# An Antibody Fv Against a CRP/FNR Family Regulator

An arginine stood out at this site on a CRP/FNR family transcriptional regulator from Hyphomicrobiales: a charged loop residue beside a largely hydrophobic surface of strands and helices.

Target sequence: MLEPLRLAHVPRGTVLFRRGDEAQTFVVLISGRIGVYLTGRSGREMLLYSVAPGQTCVQTTLGVLGQAHYTGEAVAETDVSAVMIPRAQFEALVSSSPAFRNFVFGAFASRLSDLMSLLEQVAFGSVGQRLARTLLERAGPDGEITATHQELAVLIGSAREVVSRRLEALSSKGLVESETRPDSHQEQSGPAAARRGYGTCSVT

Starting Fv: VH: QVQLVQSGAEVKKPGASVKVSCKASGYTFDHDVANWVRQAPGQGLEWMGEIVIIIDIPYYDEKFQGRVTMTRDTSISTAYMELSRLRSDDTAVYYCARLIPSSPENREYWGQGTTVTVSS VL: DIQMTQSPSFLSASVGDRVTITCRASQSIGIIDAWYQQKPEKAPKRLIYKTDILDSGVPSRFSGSGSGTEFTLTISSLQPEDFATYYCQQQGINGITFGQGTKLEIK

Predicted starting complex, target first:
Amino acid sequence: MLEPLRLAHVPRGTVLFRRGDEAQTFVVLISGRIGVYLTGRSGREMLLYSVAPGQTCVQTTLGVLGQAHYTGEAVAETDVSAVMIPRAQFEALVSSSPAFRNFVFGAFASRLSDLMSLLEQVAFGSVGQRLARTLLERAGPDGEITATHQELAVLIGSAREVVSRRLEALSSKGLVESETRPDSHQEQSGPAAARRGYGTCSVT
Amino acid sequence: QVQLVQSGAEVKKPGASVKVSCKASGYTFDHDVANWVRQAPGQGLEWMGEIVIIIDIPYYDEKFQGRVTMTRDTSISTAYMELSRLRSDDTAVYYCARLIPSSPENREYWGQGTTVTVSS
Amino acid sequence: DIQMTQSPSFLSASVGDRVTITCRASQSIGIIDAWYQQKPEKAPKRLIYKTDILDSGVPSRFSGSGSGTEFTLTISSLQPEDFATYYCQQQGINGITFGQGTKLEIK
Repeated sequence: MLEPLRLAHVPRGTVLFRRGDEAQTFVVLISGRIGVYLTGRSGREMLLYSVAPGQTCVQTTLGVLGQAHYTGEAVAETDVSAVMIPRAQFEALVSSSPAFRNFVFGAFASRLSDLMSLLEQVAFGSVGQRLARTLLERAGPDGEITATHQELAVLIGSAREVVSRRLEALSSKGLVESETRPDSHQEQSGPAAARRGYGTCSVT
Repeated sequence: QVQLVQSGAEVKKPGASVKVSCKASGYTFDHDVANWVRQAPGQGLEWMGEIVIIIDIPYYDEKFQGRVTMTRDTSISTAYMELSRLRSDDTAVYYCARLIPSSPENREYWGQGTTVTVSS
Repeated sequence: DIQMTQSPSFLSASVGDRVTITCRASQSIGIIDAWYQQKPEKAPKRLIYKTDILDSGVPSRFSGSGSGTEFTLTISSLQPEDFATYYCQQQGINGITFGQGTKLEIK
């Protein structure tokens, strides 16, 4: 039975769809927050993205457009108000409403951009592992390395901008520290000096 | 601060139409739902319908289906309600409102009301 | 459609009284979405949402309770500014329904 197009109210903790369910409904979030998760083979869950007010679950868009099954699980993380649009009505609205078309394609484009950013982060994980290994191998007895971001980039086969971004990420996790020396002319790594890359880096 | 500012009072003859505007400020209009509620003199509150702003989809109460049109213009953060084939019993104060159930960040707001008088 | 019936429709009370207003739904709804106070020539003001949660800035003398089909708004010690009309509201699949109102007047 198809639900009406008016707002639905869903309590916190409700599972809106599960991986493998047949896509039946397009969802527009009006208030609250929905988390979309992947479940690994060990049963461990990973948050793929959050849905905020004015957004949609990309899985519902992919499922409705592609006649596919949901690829993840969606859970209401708060009490939620949302518009639930059955498949048949979704298809009619895409055909007849420019505002609805713009919303759907904008939402899909936004999620694709988010997923491309996630893929970049995974790719930098390999660069991050090479960077971390290089920092550990070249650290002196006191855990310090004096090197520019460009010099580190050459050592690990990466671009300077990538190295700078990864060092900032490592520092936000407390794994490295950077120190800017007064009047230093050499680029050194670390978030405290990240604008120019000057300073020493300590591995912890 | 959030405000919903409605257009001024209207006097109409039976059979005419009225279009009431509701301009929003102080929040993200595009991500919201605009509700319209009326109140005849000495009477209770009567929900007329709502429009989901971002997808431009209205939902009308059955009593008004066929006579009411709810629209919006996101470029000026304004919602509209048009009621056609007016009758004397359409004389009321018309409110726009944001009636989404609360979370800490989703407060409820009402416009000041627009008096519509229908008289021959 | 869900019908909301308030009782009483009219209530006369004195400052300091404890007042209870009841809203009955035509079928079980779990929660009531809001209670409103409305003074003459003003827009309604929400007092309580989700049955029993006080809105910001609402005095603690207001409280809500109930479940299923019966919900109450209670004013524990009536103040002069509380003389107004009160409405319950439910948001459902077929739209938003208000109770018909309870007018609270000074005795």

All structures and binding outcomes here were computed rather than measured, and are at best plausible estimates. Numbering runs sequentially along each chain. Binder residues are labelled heavy or light, and each variant was compared with the template, the best design up to that point.

In the starting model, that arginine, target Arg6, formed a salt bridge with heavy Glu50 and lay against heavy Tyr59. Heavy Val52, Ile54, Ile55 and Ile57, all in CDR-H2, covered much of the hydrophobic surface.

## Light G92Y

The model suggested that light G92Y greatly hindered recognition of the target. In CDR-L3, the glycine backbone had hydrogen-bonded to target Arg6; with tyrosine, no reliable binding orientation emerged. The ring may have crowded this spot or altered the loop's shape.

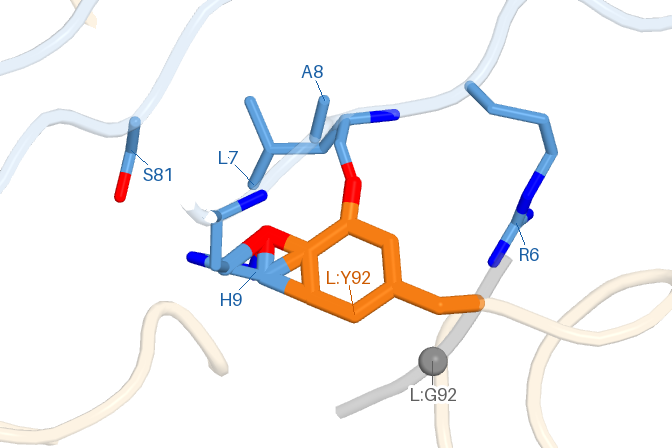
Light G92Y near target Arg6, Leu7 and His9, with the old residue gray, the new one orange and the target blue. Only one of the repeated predictions is pictured each time, with dashes for its possible hydrogen bonds; only those that persist from model to model count as bonds in the text.

## Heavy I100H and P101L

Heavy I100H with P101L was expected to lower affinity sharply. These CDR-H3 positions had rested on target Ile30 and His9, respectively, and the variant could not be placed with confidence. Histidine brought polarity to a hydrophobic contact and leucine removed proline's backbone restraint, but their effects could not be separated.

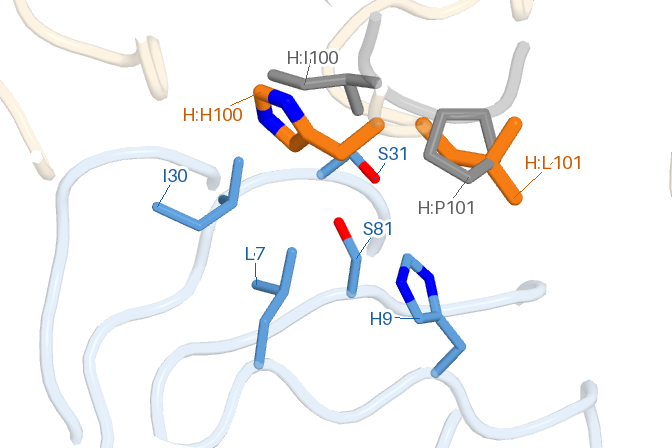
Heavy I100H and P101L near target His9, Ile30 and Ser31.

## Light I96F

When it came to light I96F, predicted binding became much worse. This CDR-L3 isoleucine had only grazed target Arg6, yet phenylalanine left the whole complex uncertain. Possibly the larger ring disturbed neighbouring binder residues that held the arginine.

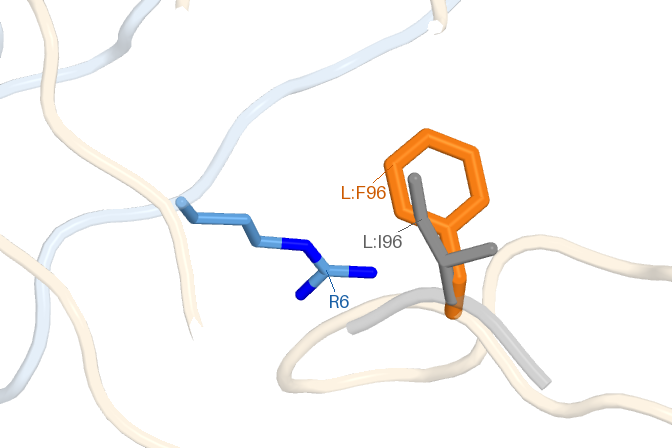
Light I96F beside target Arg6.

## Light K50N

With light K50N, computed binding went down. The CDR-L2 lysine had formed a salt bridge with Asp79 in a target loop. Asparagine, shorter and uncharged, scarcely reached that carboxylate, suggesting that the charge pair was useful.

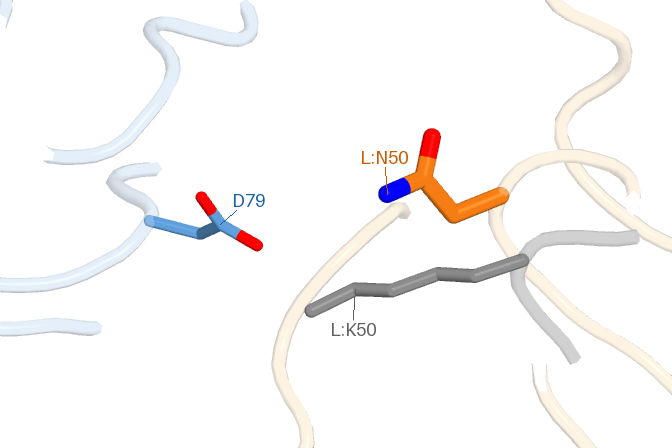
Light K50N beside target Asp79.

## Heavy I54A

The model indicated that heavy I54A severely hindered recognition. Isoleucine had lain against target Gly54 and Phe103, whereas the alanine variant found no dependable placement. Glycine leaves room for a partner's side chain, and a methyl group was probably too small to fill it and reach the phenyl ring.

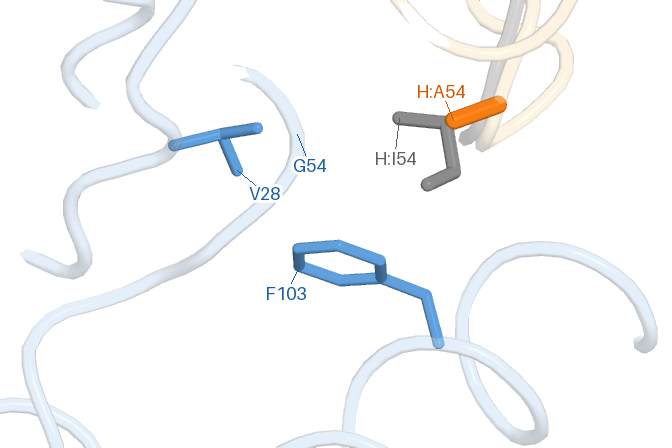
Heavy I54A, laid onto the template's pose, near target Val28, Gly54 and Phe103.

## Heavy V52I and light G92Y

Heavy V52I with light G92Y was expected to leave affinity roughly intact. Isoleucine kept valine's contact with target Val83, while tyrosine lost the backbone hydrogen bond to target Arg6 and made no lasting contact. Given the earlier result for light G92Y alone, the heavy replacement appeared to compensate. The starting design remained the template.

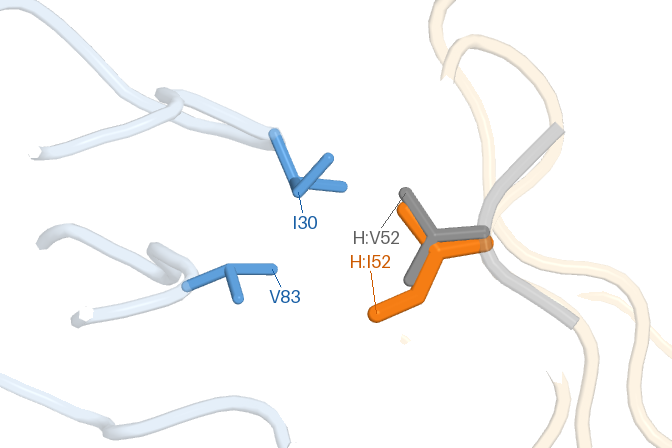
Heavy V52I in the paired variant, near target Ile30 and Val83.

## Heavy V33Y

As for heavy V33Y, modelled binding became far worse. The CDR-H1 valine had nestled against target Leu7 and Ile30; with tyrosine, the binding orientation was uncertain. A space suited to a small branched side chain probably could not accept a phenol ring.

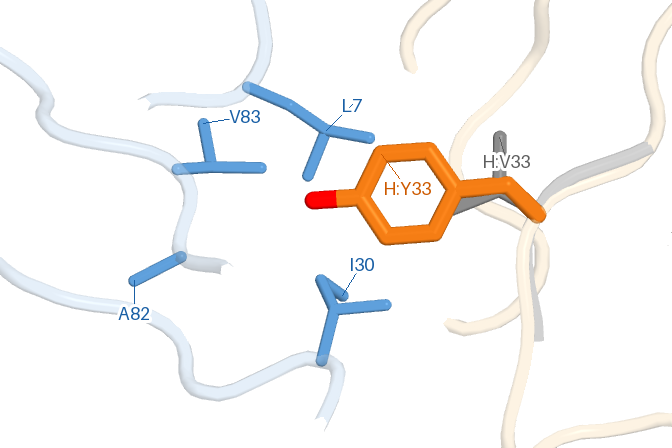
Heavy V33Y, laid onto the template's pose, near target Leu7, Ile30 and Val83.

## Heavy V52I

With heavy V52I alone, predicted binding went up greatly. The side chain still touched target Val83, and elsewhere heavy Asn106 gained a hydrogen bond to target Ser31. The extra carbon may have improved the hydrophobic fit and subtly reseated the Fv, a benefit apparently masked earlier by light G92Y. This variant became the template.

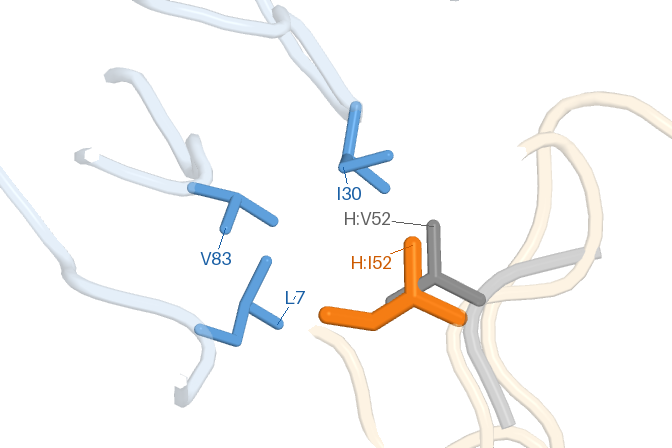
Heavy V52I near target Leu7, Ile30 and Val83.

## Light G95P

The model suggested that light G95P strongly hindered recognition. The CDR-L3 glycine had brushed target Arg6, whereas proline made no persistent contact. Light Asn94 now met the arginine, but hydrogen bonds were lost from heavy Glu50 to the target Leu7 backbone and from light Gln91 to target His9. Proline's restricted backbone probably reshaped the loop and disturbed its neighbours.

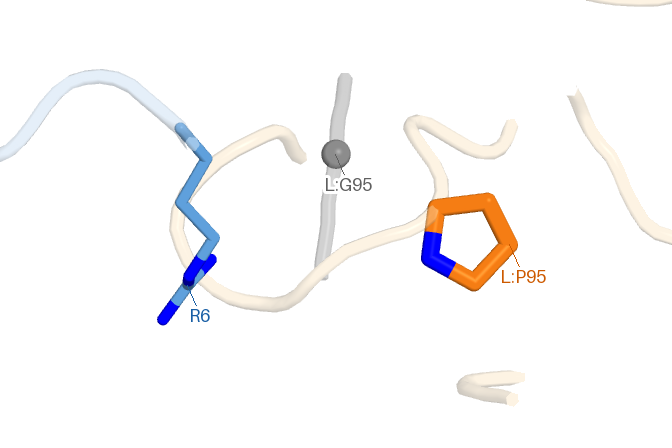
Light G95P beside target Arg6.

## Heavy H31K and S102G

Heavy H31K with S102G was expected to raise affinity. In CDR-H1, lysine retained histidine's contact with target Gly54; in CDR-H3, glycine lightly touched target Asp79, where serine had had no stable partner. Heavy Ile52 also gained contact with target Leu7 and Ile30, while heavy Val33 lost Leu7. This repacking may explain the gain, although neither replacement could be credited alone. Both were carried into the new template.

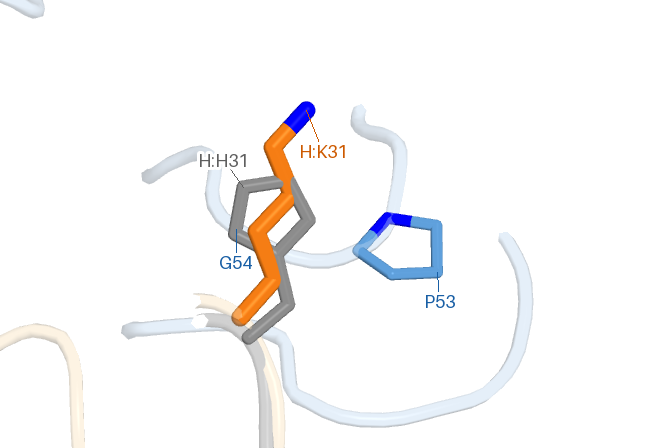
Heavy H31K near target Pro53 and Gly54.

## Light G95P on the updated template

When light G95P was tried on this template, predicted binding got worse. The faint contact with target Arg6 again disappeared, as did the hydrogen bond between light Gln91 and target His9. This time heavy Glu50 lost its packing and salt bridge with Arg6. In both backgrounds, proline seemed to act by unsettling nearby polar contacts.

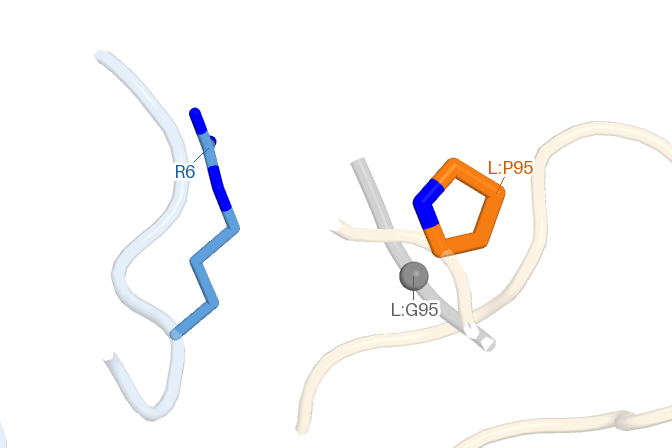
Light G95P on the updated template, beside target Arg6.

## Heavy I52L

With heavy I52L, computed binding fell. Isoleucine had spanned target Leu7, Ile30 and Val83; leucine kept Leu7 and Val83 but lost Ile30. Because these side chains are isomers, the position of the branch probably mattered more than size.

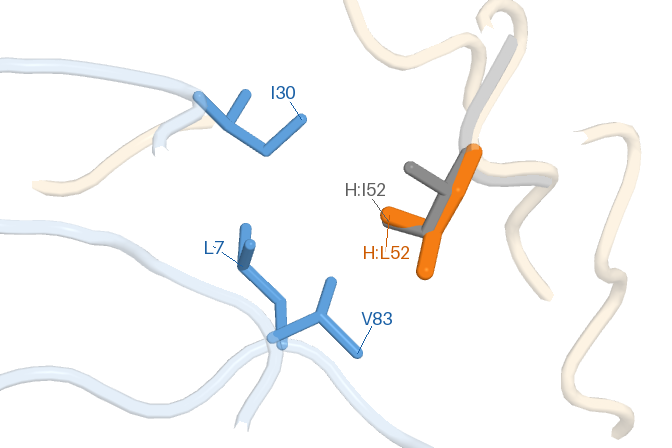
Heavy I52L near target Leu7, Ile30 and Val83.

## Light I32P

The model indicated that light I32P had little effect on recognition. Neither residue at this CDR-L1 position engaged the target consistently, which may explain why proline was tolerated. The replacement was not carried forward.

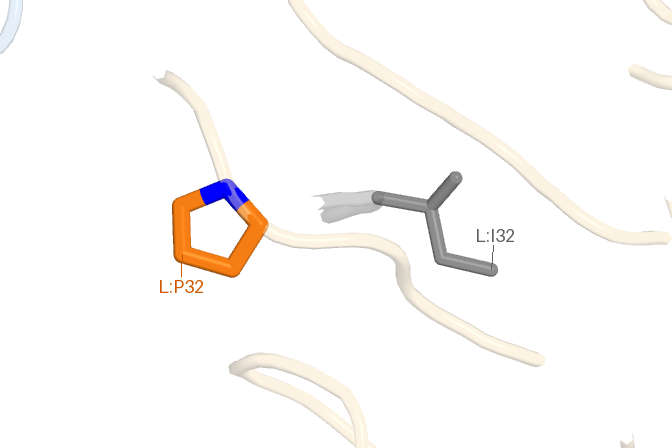
Light I32P, with no target residue close enough to be drawn.

## Heavy I52F and I54P

Heavy I52F with I54P was expected to lower affinity substantially. Phenylalanine kept target Leu7 and Val83 but exchanged Ile30 for Arg6, while proline kept target Phe103 but exchanged Gly54 for Ile30. Heavy Val33 and Asp56 gained contacts with target Ile30 and Ala99, respectively, and heavy Glu50 lost its hydrogen bond to the target Leu7 backbone. CDR-H2 had apparently settled into a poorer fit despite its new contacts, though the responsibility could not be divided between the replacements.

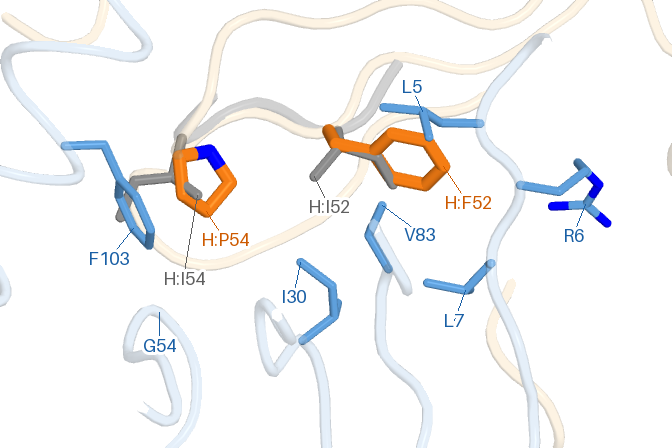
Heavy I52F and I54P near target Arg6, Leu7, Ile30, Gly54, Val83 and Phe103.

## The resulting design

The best design carried heavy H31K, V52I and S102G. It was predicted to bind far better than the starting Fv, with a confidently modelled interface.

Final Fv: VH: QVQLVQSGAEVKKPGASVKVSCKASGYTFDKDVANWVRQAPGQGLEWMGEIIIIIDIPYYDEKFQGRVTMTRDTSISTAYMELSRLRSDDTAVYYCARLIPGSPENREYWGQGTTVTVSS VL: DIQMTQSPSFLSASVGDRVTITCRASQSIGIIDAWYQQKPEKAPKRLIYKTDILDSGVPSRFSGSGSGTEFTLTISSLQPEDFATYYCQQQGINGITFGQGTKLEIK

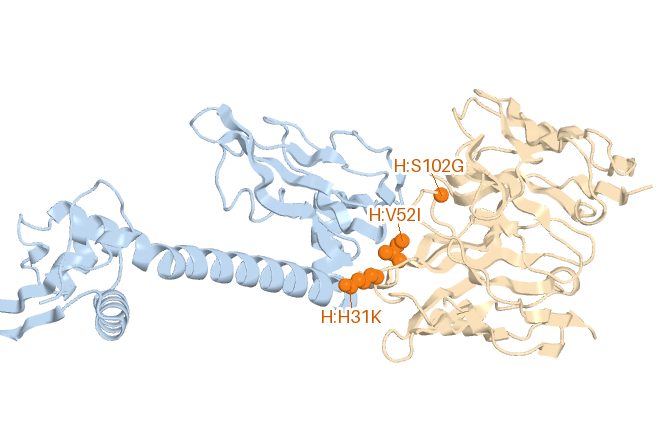
The final complex, with the target pale blue, the binder pale orange and the positions of heavy H31K, V52I and S102G as orange spheres.

## What the predictions favored

On the hydrophobic surface, the predictions favored closely fitted aliphatic side chains in CDR-H2. Isoleucine was preferred to valine or leucine at heavy position 52, against target Leu7, Ile30 and Val83. Heavy Ile54 covered target Gly54 and Phe103. Heavy Ile55 met target Val28, Phe100 and Phe103, and heavy Ile57 met target Leu5 and Leu93, although neither was varied. Heavy Lys31 and Gly102 were favored as a pair.

Around that surface, the best model gave polar residues complementary partners. Target Arg6 was held by the heavy Glu50 carboxylate, heavy Tyr59 and the light Gly92 backbone. Target Asp79 paired with the positive charge of light Lys50, while target His9 and Ser31 hydrogen-bonded to light Gln91 and heavy Asn106, respectively.

The predictions disfavored aromatic bulk at heavy 33 and light 92 and 96, proline at light 95, shortening heavy Ile54 and neutralizing light Lys50, as well as the heavy pairs I100H with P101L and I52F with I54P. Overall, they favored small refinements of hydrophobic fit that preserved the polar contacts around target Arg6.